Editing a minibinder against a RinA family phage regulator

The binder covers a mostly helical surface of a RinA family phage transcriptional regulator from Monoglobus, where polar and charged side chains lie alongside two phenylalanines and a valine. All the structures and outcomes described here are computed, and none comes from a laboratory measurement.

Target sequence: MKFSNADQVKKWLRLLPVARKEMNAKISFYNQLINDFTRVEYTENEIVRNGLSKNTYKGEINNVHFYRSQIEECKKKYDKLLKDWERLSKLLDSEEITLITEKYLKGNSWDSMEFVMFYSRRQCFRILERAAEKLIGETVGE

Starting binder, 70 residues: MSEEELKKEAKKIVEDILENGNLFITFDELVEIVGEDKAIIAYQALVLVTNMGMDLDSAIEKAVETKKRR

Each step edits the baseline, meaning the best design so far. Edits are always in the binder, and target residues are marked as such.

Step 1. Loop residue F24 rests against target R20, L105 and K106, E36 in helix 3 grazes target F115, and K67 in helix 4 has no lasting contact. True or false: F24M, E36K and K67Y together change predicted binding very little?

Prediction: False; binding improves, and this variant becomes the baseline. M24 keeps the same partners, K36 now packs against target F115, and Y67 makes no stable contact. Lysine's long, positively charged side chain may suit the aromatic ring, though no edit is tested alone.

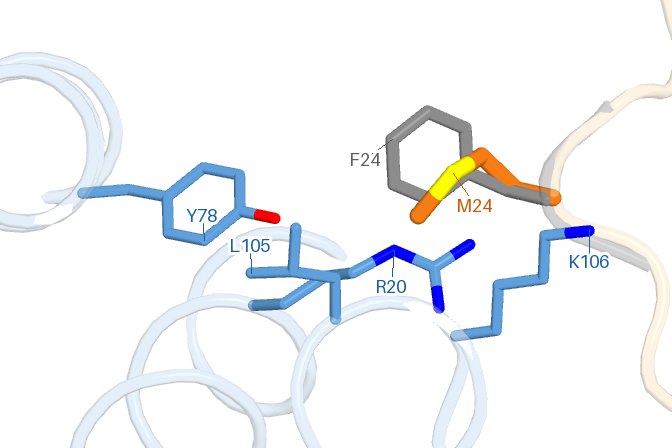
F24M near target R20, Y78, L105 and K106, with the old side chain gray, the new one orange and target residues blue. Only one of the repeated predictions is pictured each time, with dashes for its possible hydrogen bonds; the description keeps to bonds found in a majority of the models.

Step 2. N51 in helix 3 touches target T98 and hydrogen-bonds to target E102, while V64 in helix 4 lies off the interface. Is N51Y with V64A harmful or helpful to the complex?

Prediction: Harmful, so the baseline stays. Y51 spreads over target T98, T101 and E102, and binder Y43 gains a hydrogen bond to target K106, but binder M52 leaves target T98. The smaller alanine might weaken the binder's own packing, masking any benefit from tyrosine.

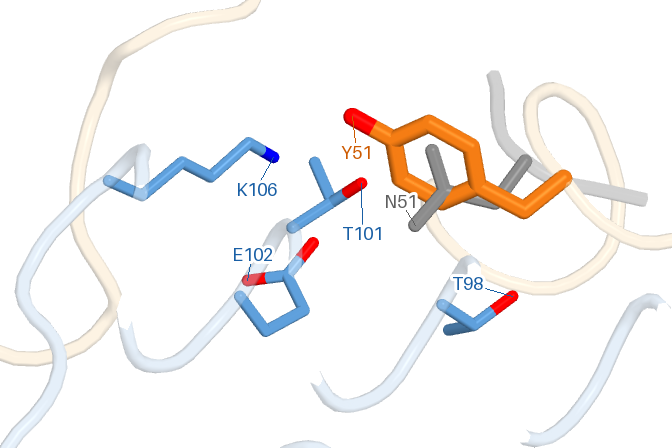
N51Y beside target T98, T101, E102 and K106.

Step 3. K36 lies against target F115, and L48 in helix 3 against target F118. Terminal R70 touches target F115 and hydrogen-bonds to the backbone of target E114. Is predicted binding enhanced by K36Q, L48N and R70H?

Prediction: No, essentially unaltered, and the edits are dropped. Q36 and N48 largely lose contact, while H70 and binder I40 meet target F118. Gains and losses may cancel.

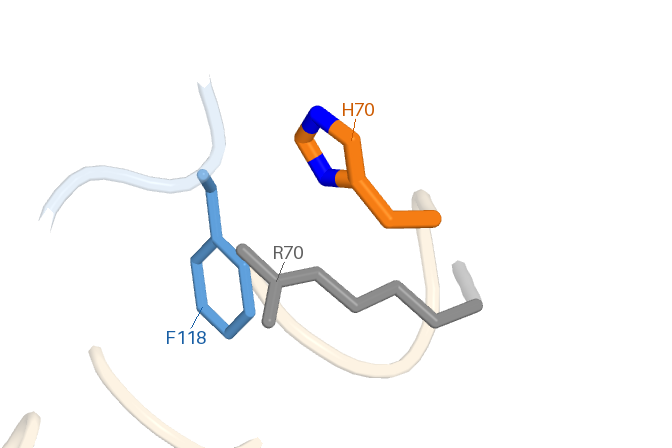
R70H beside target F118, with the old binder laid onto the new pose.

Step 4. M24 contacts target R20, L105 and K106, its loop neighbor I25 brushes target K106, and N51 bonds to target E102. Do M24F, I25V and N51M leave predicted binding increased, decreased or unchanged?

Prediction: Greatly decreased; the baseline stands. F24 retains only target R20, and V25 changes little. M51 reaches target I97, T98 and T101 but cannot donate a hydrogen bond to the glutamate, a plausible part of the loss.

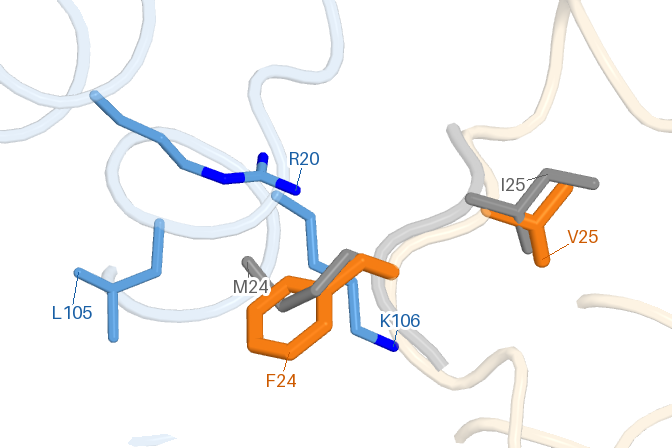
M24F and I25V near target R20, L105 and K106.

Step 5. In helix 3, Q44 hydrogen-bonds to the backbone of target F115, Q44 and L48 touch target F118, and N51 bonds to target E102. Would Q44G, L48F and N51Y be considered affinity-maturing?

Prediction: Yes, modelled affinity matures, and all three edits enter the baseline. G44 only skims target F118, while F48 packs against it. Y51 covers target T98, T101 and E102 and, unlike in step 2, keeps the glutamate hydrogen bond. Binder Y43 also bonds to target K106. Glycine may make room for the aromatic rings to settle, but the credit belongs to the set.

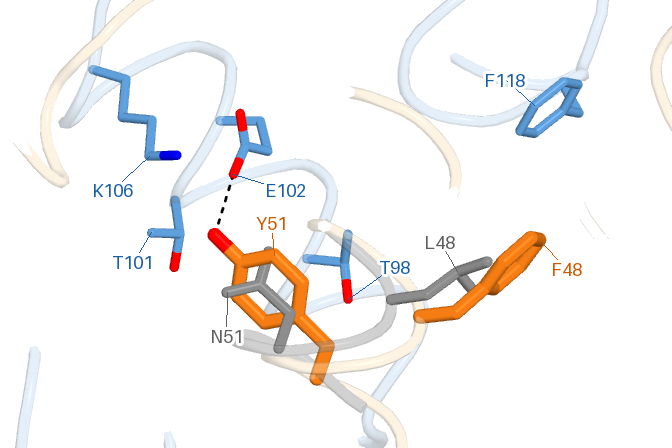
N51Y and L48F with target T98, T101, E102, K106 and F118.

Step 6. Y43 in helix 3 hydrogen-bonds to target E102, K106 and N108. T66 in helix 4 touches target F118, as does R70, which now forms a salt bridge with target E114. What is the likely effect of Y43W, T66S and R70E?

Prediction: Likely a large loss in binding; the edits are discarded. The binder cannot be placed reliably, so its new contacts are unknown. Tryptophan is bulkier and lacks tyrosine's hydroxyl, and E70 could repel target E114.

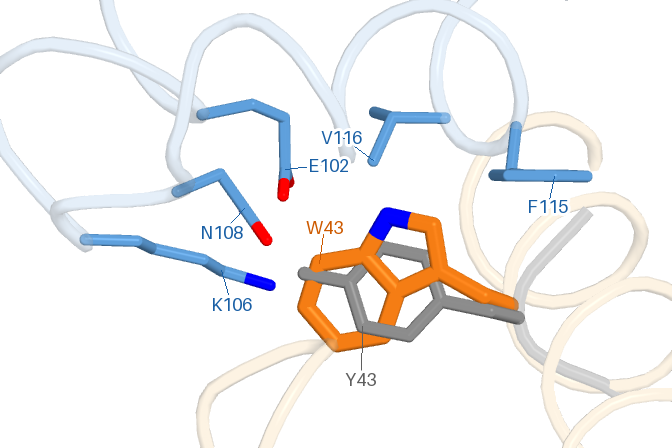
Y43W laid onto the earlier pose, among target E102, K106, N108, F115 and V116.

Step 7. I25 brushes target K106, F27 in helix 2 rests on target S112 and F115, and R70 pairs with target E114. True or false: I25T, F27L and R70I change predicted binding very little?

Prediction: False; binding deteriorates sharply, and the baseline holds. L27 keeps the old contacts and adds target V116, while T25 stays marginal. I70 touches target F115 and F118 without a salt bridge, and binder K36 leaves target F115. Losing the ring at 27 or the charge at 70 may matter.

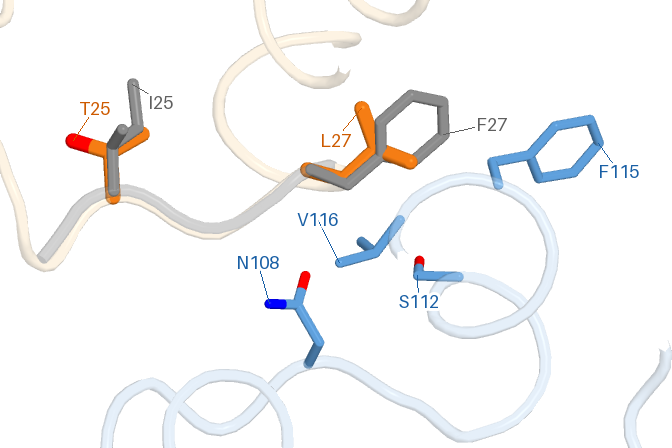
F27L and I25T with target N108, S112, F115 and V116.

Step 8. M24 contacts target R20 and K106, Y51 covers target T98, T101 and E102, and T66 meets target F118. Are M24E, Y51I and T66I harmful or helpful to the complex?

Prediction: Very harmful, and none is kept. No dependable bound arrangement emerges. Isoleucine at 51 cannot hydrogen-bond to target E102, and glutamate may replace methionine's nonpolar packing poorly despite the positive charges nearby.

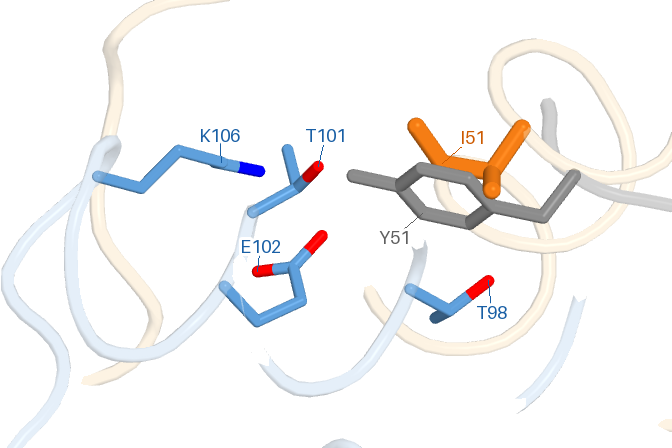
Y51I beside target T98, T101, E102 and K106.

Step 9. M24 lies against target R20 and K106, D28 in helix 2 hydrogen-bonds to target S112, and Y43 bonds to target E102, K106 and N108. Is predicted binding enhanced by M24Y, D28S and Y43L?

Prediction: No, greatly diminished, so the baseline remains. The binder's placement becomes uncertain. Leucine cannot supply tyrosine's hydrogen bonds, a likely cost, although the other edits may contribute.

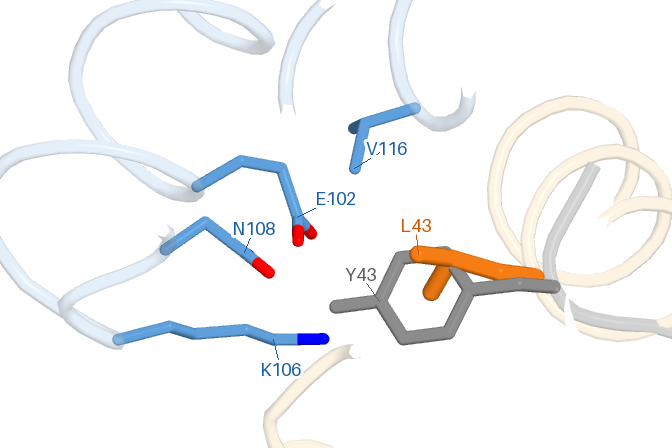
Y43L laid onto the earlier pose, near target E102, K106, N108 and V116.

Step 10. K36 and I40, both in helix 3, press against target F115. Do K36D and I40M leave predicted binding increased, decreased or unchanged?

Prediction: Strongly decreased; both are dropped. M40 still meets target F115, but D36 does not. A short, negative side chain seems a poor partner for this ring, in keeping with step 1, though methionine could share the blame.

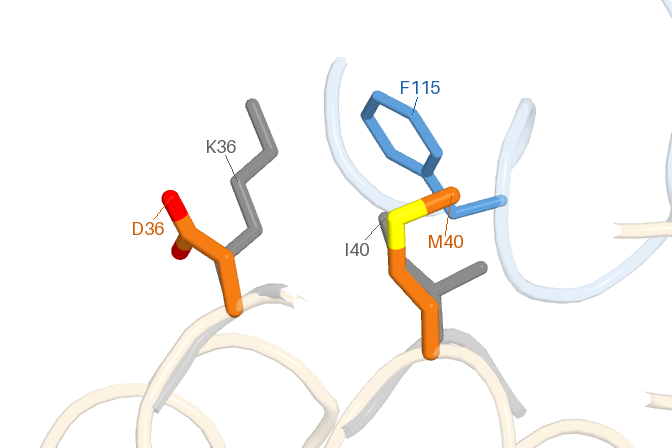
I40M and K36D beside target F115.

Step 11. The backbones of loop residue L23 and of F27 hydrogen-bond to target K106 and N108, respectively, and R70 engages target E114 and F118. Would L23W, F27Y and R70V be considered affinity-maturing?

Prediction: No, expected affinity erodes, and the baseline stays. W23 and Y27 preserve the earlier contacts, whereas V70 loses hold of the target. Its missing salt bridge and packing are the most visible explanation.

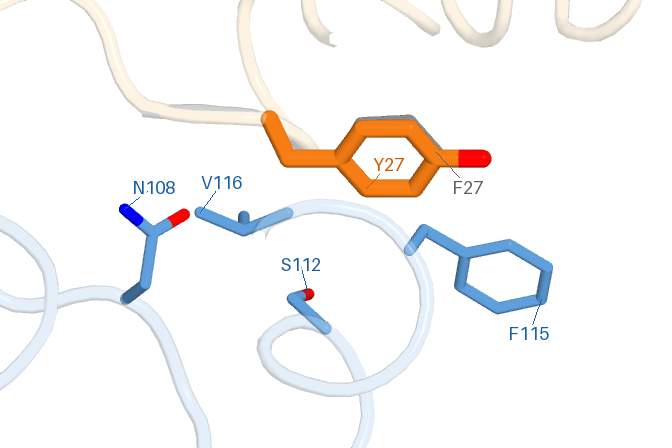
F27Y with target N108, S112, F115 and V116.

Step 12. M52 in helix 3 now has no stable contact, and T66 touches target F118. What is the likely effect of M52Q with T66L?

Prediction: Likely a gain in binding, and the pair joins the baseline. Q52 grazes target S94, and L66 packs against target F118. Elsewhere in the binder, I40 reaches target F118, F27 reaches target V116, and the I25 backbone bonds to target K106. Leucine plausibly offers the ring a better nonpolar neighbor than threonine, though its effect is not isolated.

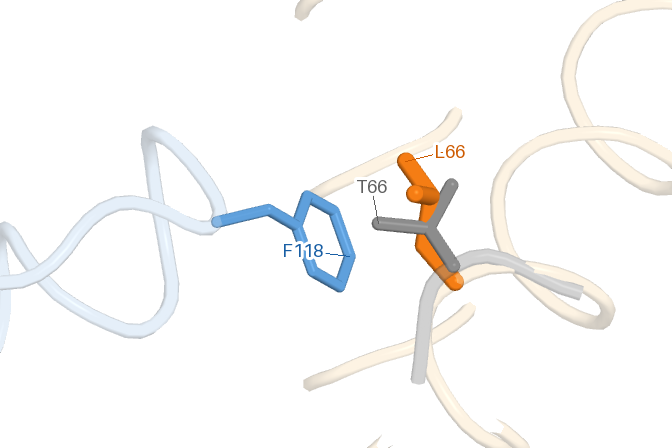
T66L beside target F118.

Step 13. G44 scarcely reaches target F118, while L66 sits against it. True or false: G44V with L66F changes predicted binding very little?

Prediction: False; binding deteriorates badly, and neither edit is kept. Both new side chains contact target F115 and F118, but binder F27, K36 and I40 lose their respective contacts with target V116, F115 and F118. The extra bulk probably displaces existing packing.

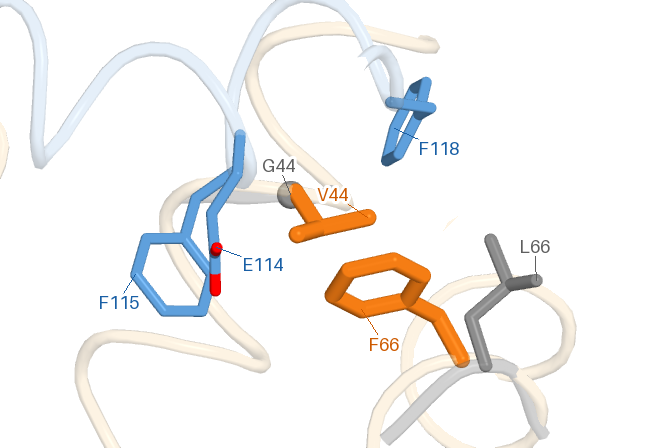
L66F and G44V near target E114, F115 and F118, with the old binder laid onto the new pose.

Step 14. G44 skims target F118, and Y51 lies along target T98 and T101, hydrogen-bonding to target E102 and, through its backbone, to target S94. Is G44L with Y51D harmful or helpful to the complex?

Prediction: Very harmful; the baseline is retained. No trustworthy complex results. Leucine may crowd the space at 44, and aspartate would bring a negative charge near target E102.

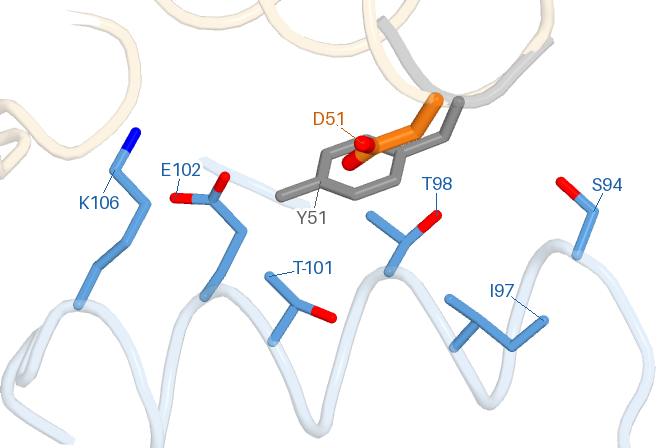
Y51D laid onto the earlier pose, with target S94, I97, T98, T101, E102 and K106.

Step 15. The I25 backbone bonds to target K106, Y43 bonds to target E102, K106 and N108, and R70 now rests on target F115. Is predicted binding enhanced by I25Q, Y43H and R70I?

Prediction: No, diminished, and the edits are set aside. H43 keeps target E102 and V116 but loses the other hydrogen bonds. Q25 loses the backbone bond, while I70 touches target F115 and F118. The thinner polar network probably contributes.

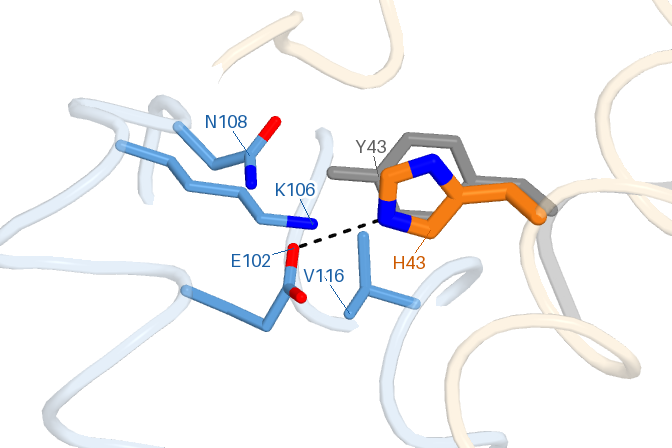
Y43H among target E102, K106, N108 and V116.

Step 16. D28 bonds to target S112, Y51 contacts target S94, T98, T101 and E102, and Y67 grazes target F118. Do D28R, Y51N and Y67L leave predicted binding increased, decreased or unchanged?

Prediction: About unchanged, so the baseline carries on. R28 only brushes target D111 and S112, and L67 remains peripheral. N51 keeps target T98 and the bond to target E102, suggesting that this bond may matter more than the ring. The contacts do not explain why the losses cost so little.

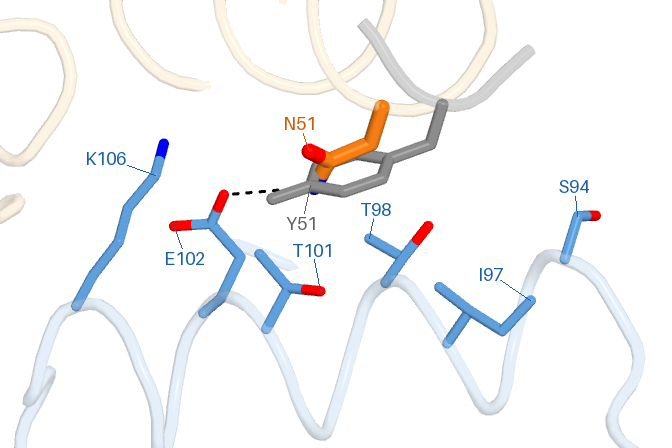
Y51N with target S94, I97, T98, T101, E102 and K106.

Step 17. Y43 and Y51 both hydrogen-bond to target E102, and F48 lies against target F118. Would Y43W, F48L and Y51E be considered affinity-maturing?

Prediction: No, computed affinity erodes severely, and the edits are rejected. The binder has no reliable placement. Removing both hydroxyls and adding a negative charge probably leaves target E102 badly matched.

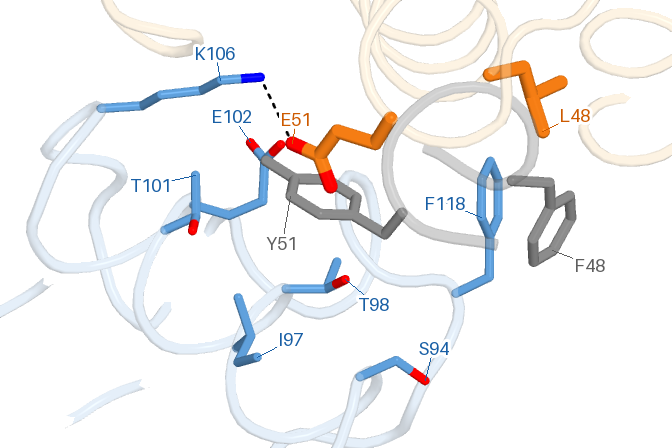
Y51E and F48L with target S94, I97, T98, T101, E102, K106 and F118.

Step 18. D28 hydrogen-bonds to target S112, and Y43 to target E102, K106 and N108. What is the likely effect of D28E with Y43F?

Prediction: Likely a large loss in binding; the baseline stays. The bound arrangement is uncertain. Phenylalanine keeps the ring but lacks the hydroxyl, the likelier culprit given that position 28 accepts arginine in step 16, although D28E cannot be cleared.

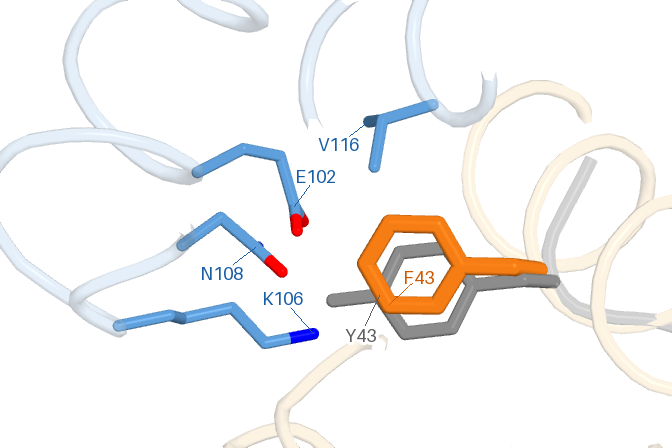
Y43F laid onto the earlier pose, near target E102, K106, N108 and V116.

Step 19. The L23 backbone bonds to target K106, D28 bonds to target S112, and G44 hardly meets target F118. True or false: L23F, D28E and G44E change predicted binding very little?

Prediction: False; binding deteriorates greatly, and the edits are dropped. F23 and E28 lose those hydrogen bonds. E44 contacts target F118 while binder I40 and F48 lose it, again suggesting that a larger residue at 44 disrupts neighboring packing.

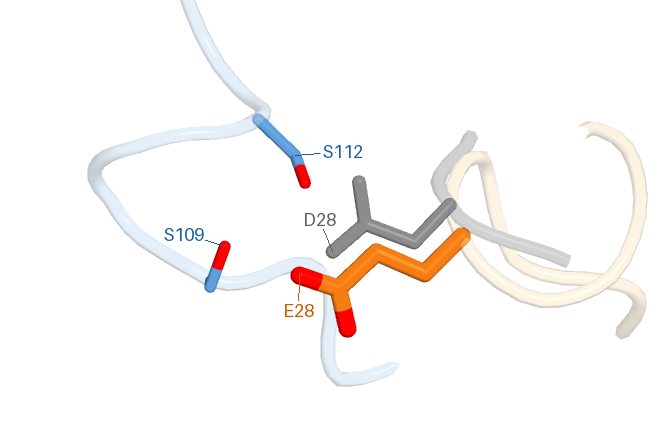
D28E beside target S109 and S112.

The best design is the baseline from step 12, carrying F24M, E36K, Q44G, L48F, N51Y, M52Q, T66L and K67Y. It is predicted to bind far better than the starting binder, and its interface is modelled with confidence.

Final sequence: MSEEELKKEAKKIVEDILENGNLMITFDELVEIVGKDKAIIAYGALVFVTYQGMDLDSAIEKAVELYKRR

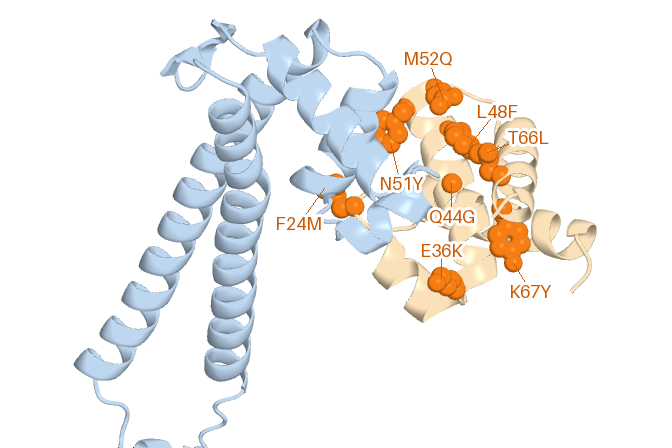
The final complex, with the target pale blue, the binder pale orange and side chains that differ from the start as orange spheres.

On the target's polar patch, the predictions favor tyrosine at binder position 43, hydrogen-bonded to target E102, K106 and N108. Every variant replacing it fares worse, though always alongside other edits. Position 51 suits a hydrogen-bond donor for target E102, either tyrosine or asparagine. The binder backbone at 23, 25 and 27 holds target K106 and N108, with methionine at 24 packing against target R20 and K106.

Around target F115, V116 and F118, the predictions favor fitted, largely nonpolar packing from binder F27, K36, I40, F48 and L66, with glycine leaving room at 44 and arginine at the edge at 70. The combined edits argue against acidic residues at 36 or 51, glutamate at 28, losing the hydroxyl at 43, and adding bulk at 44 once the surrounding packing is in place.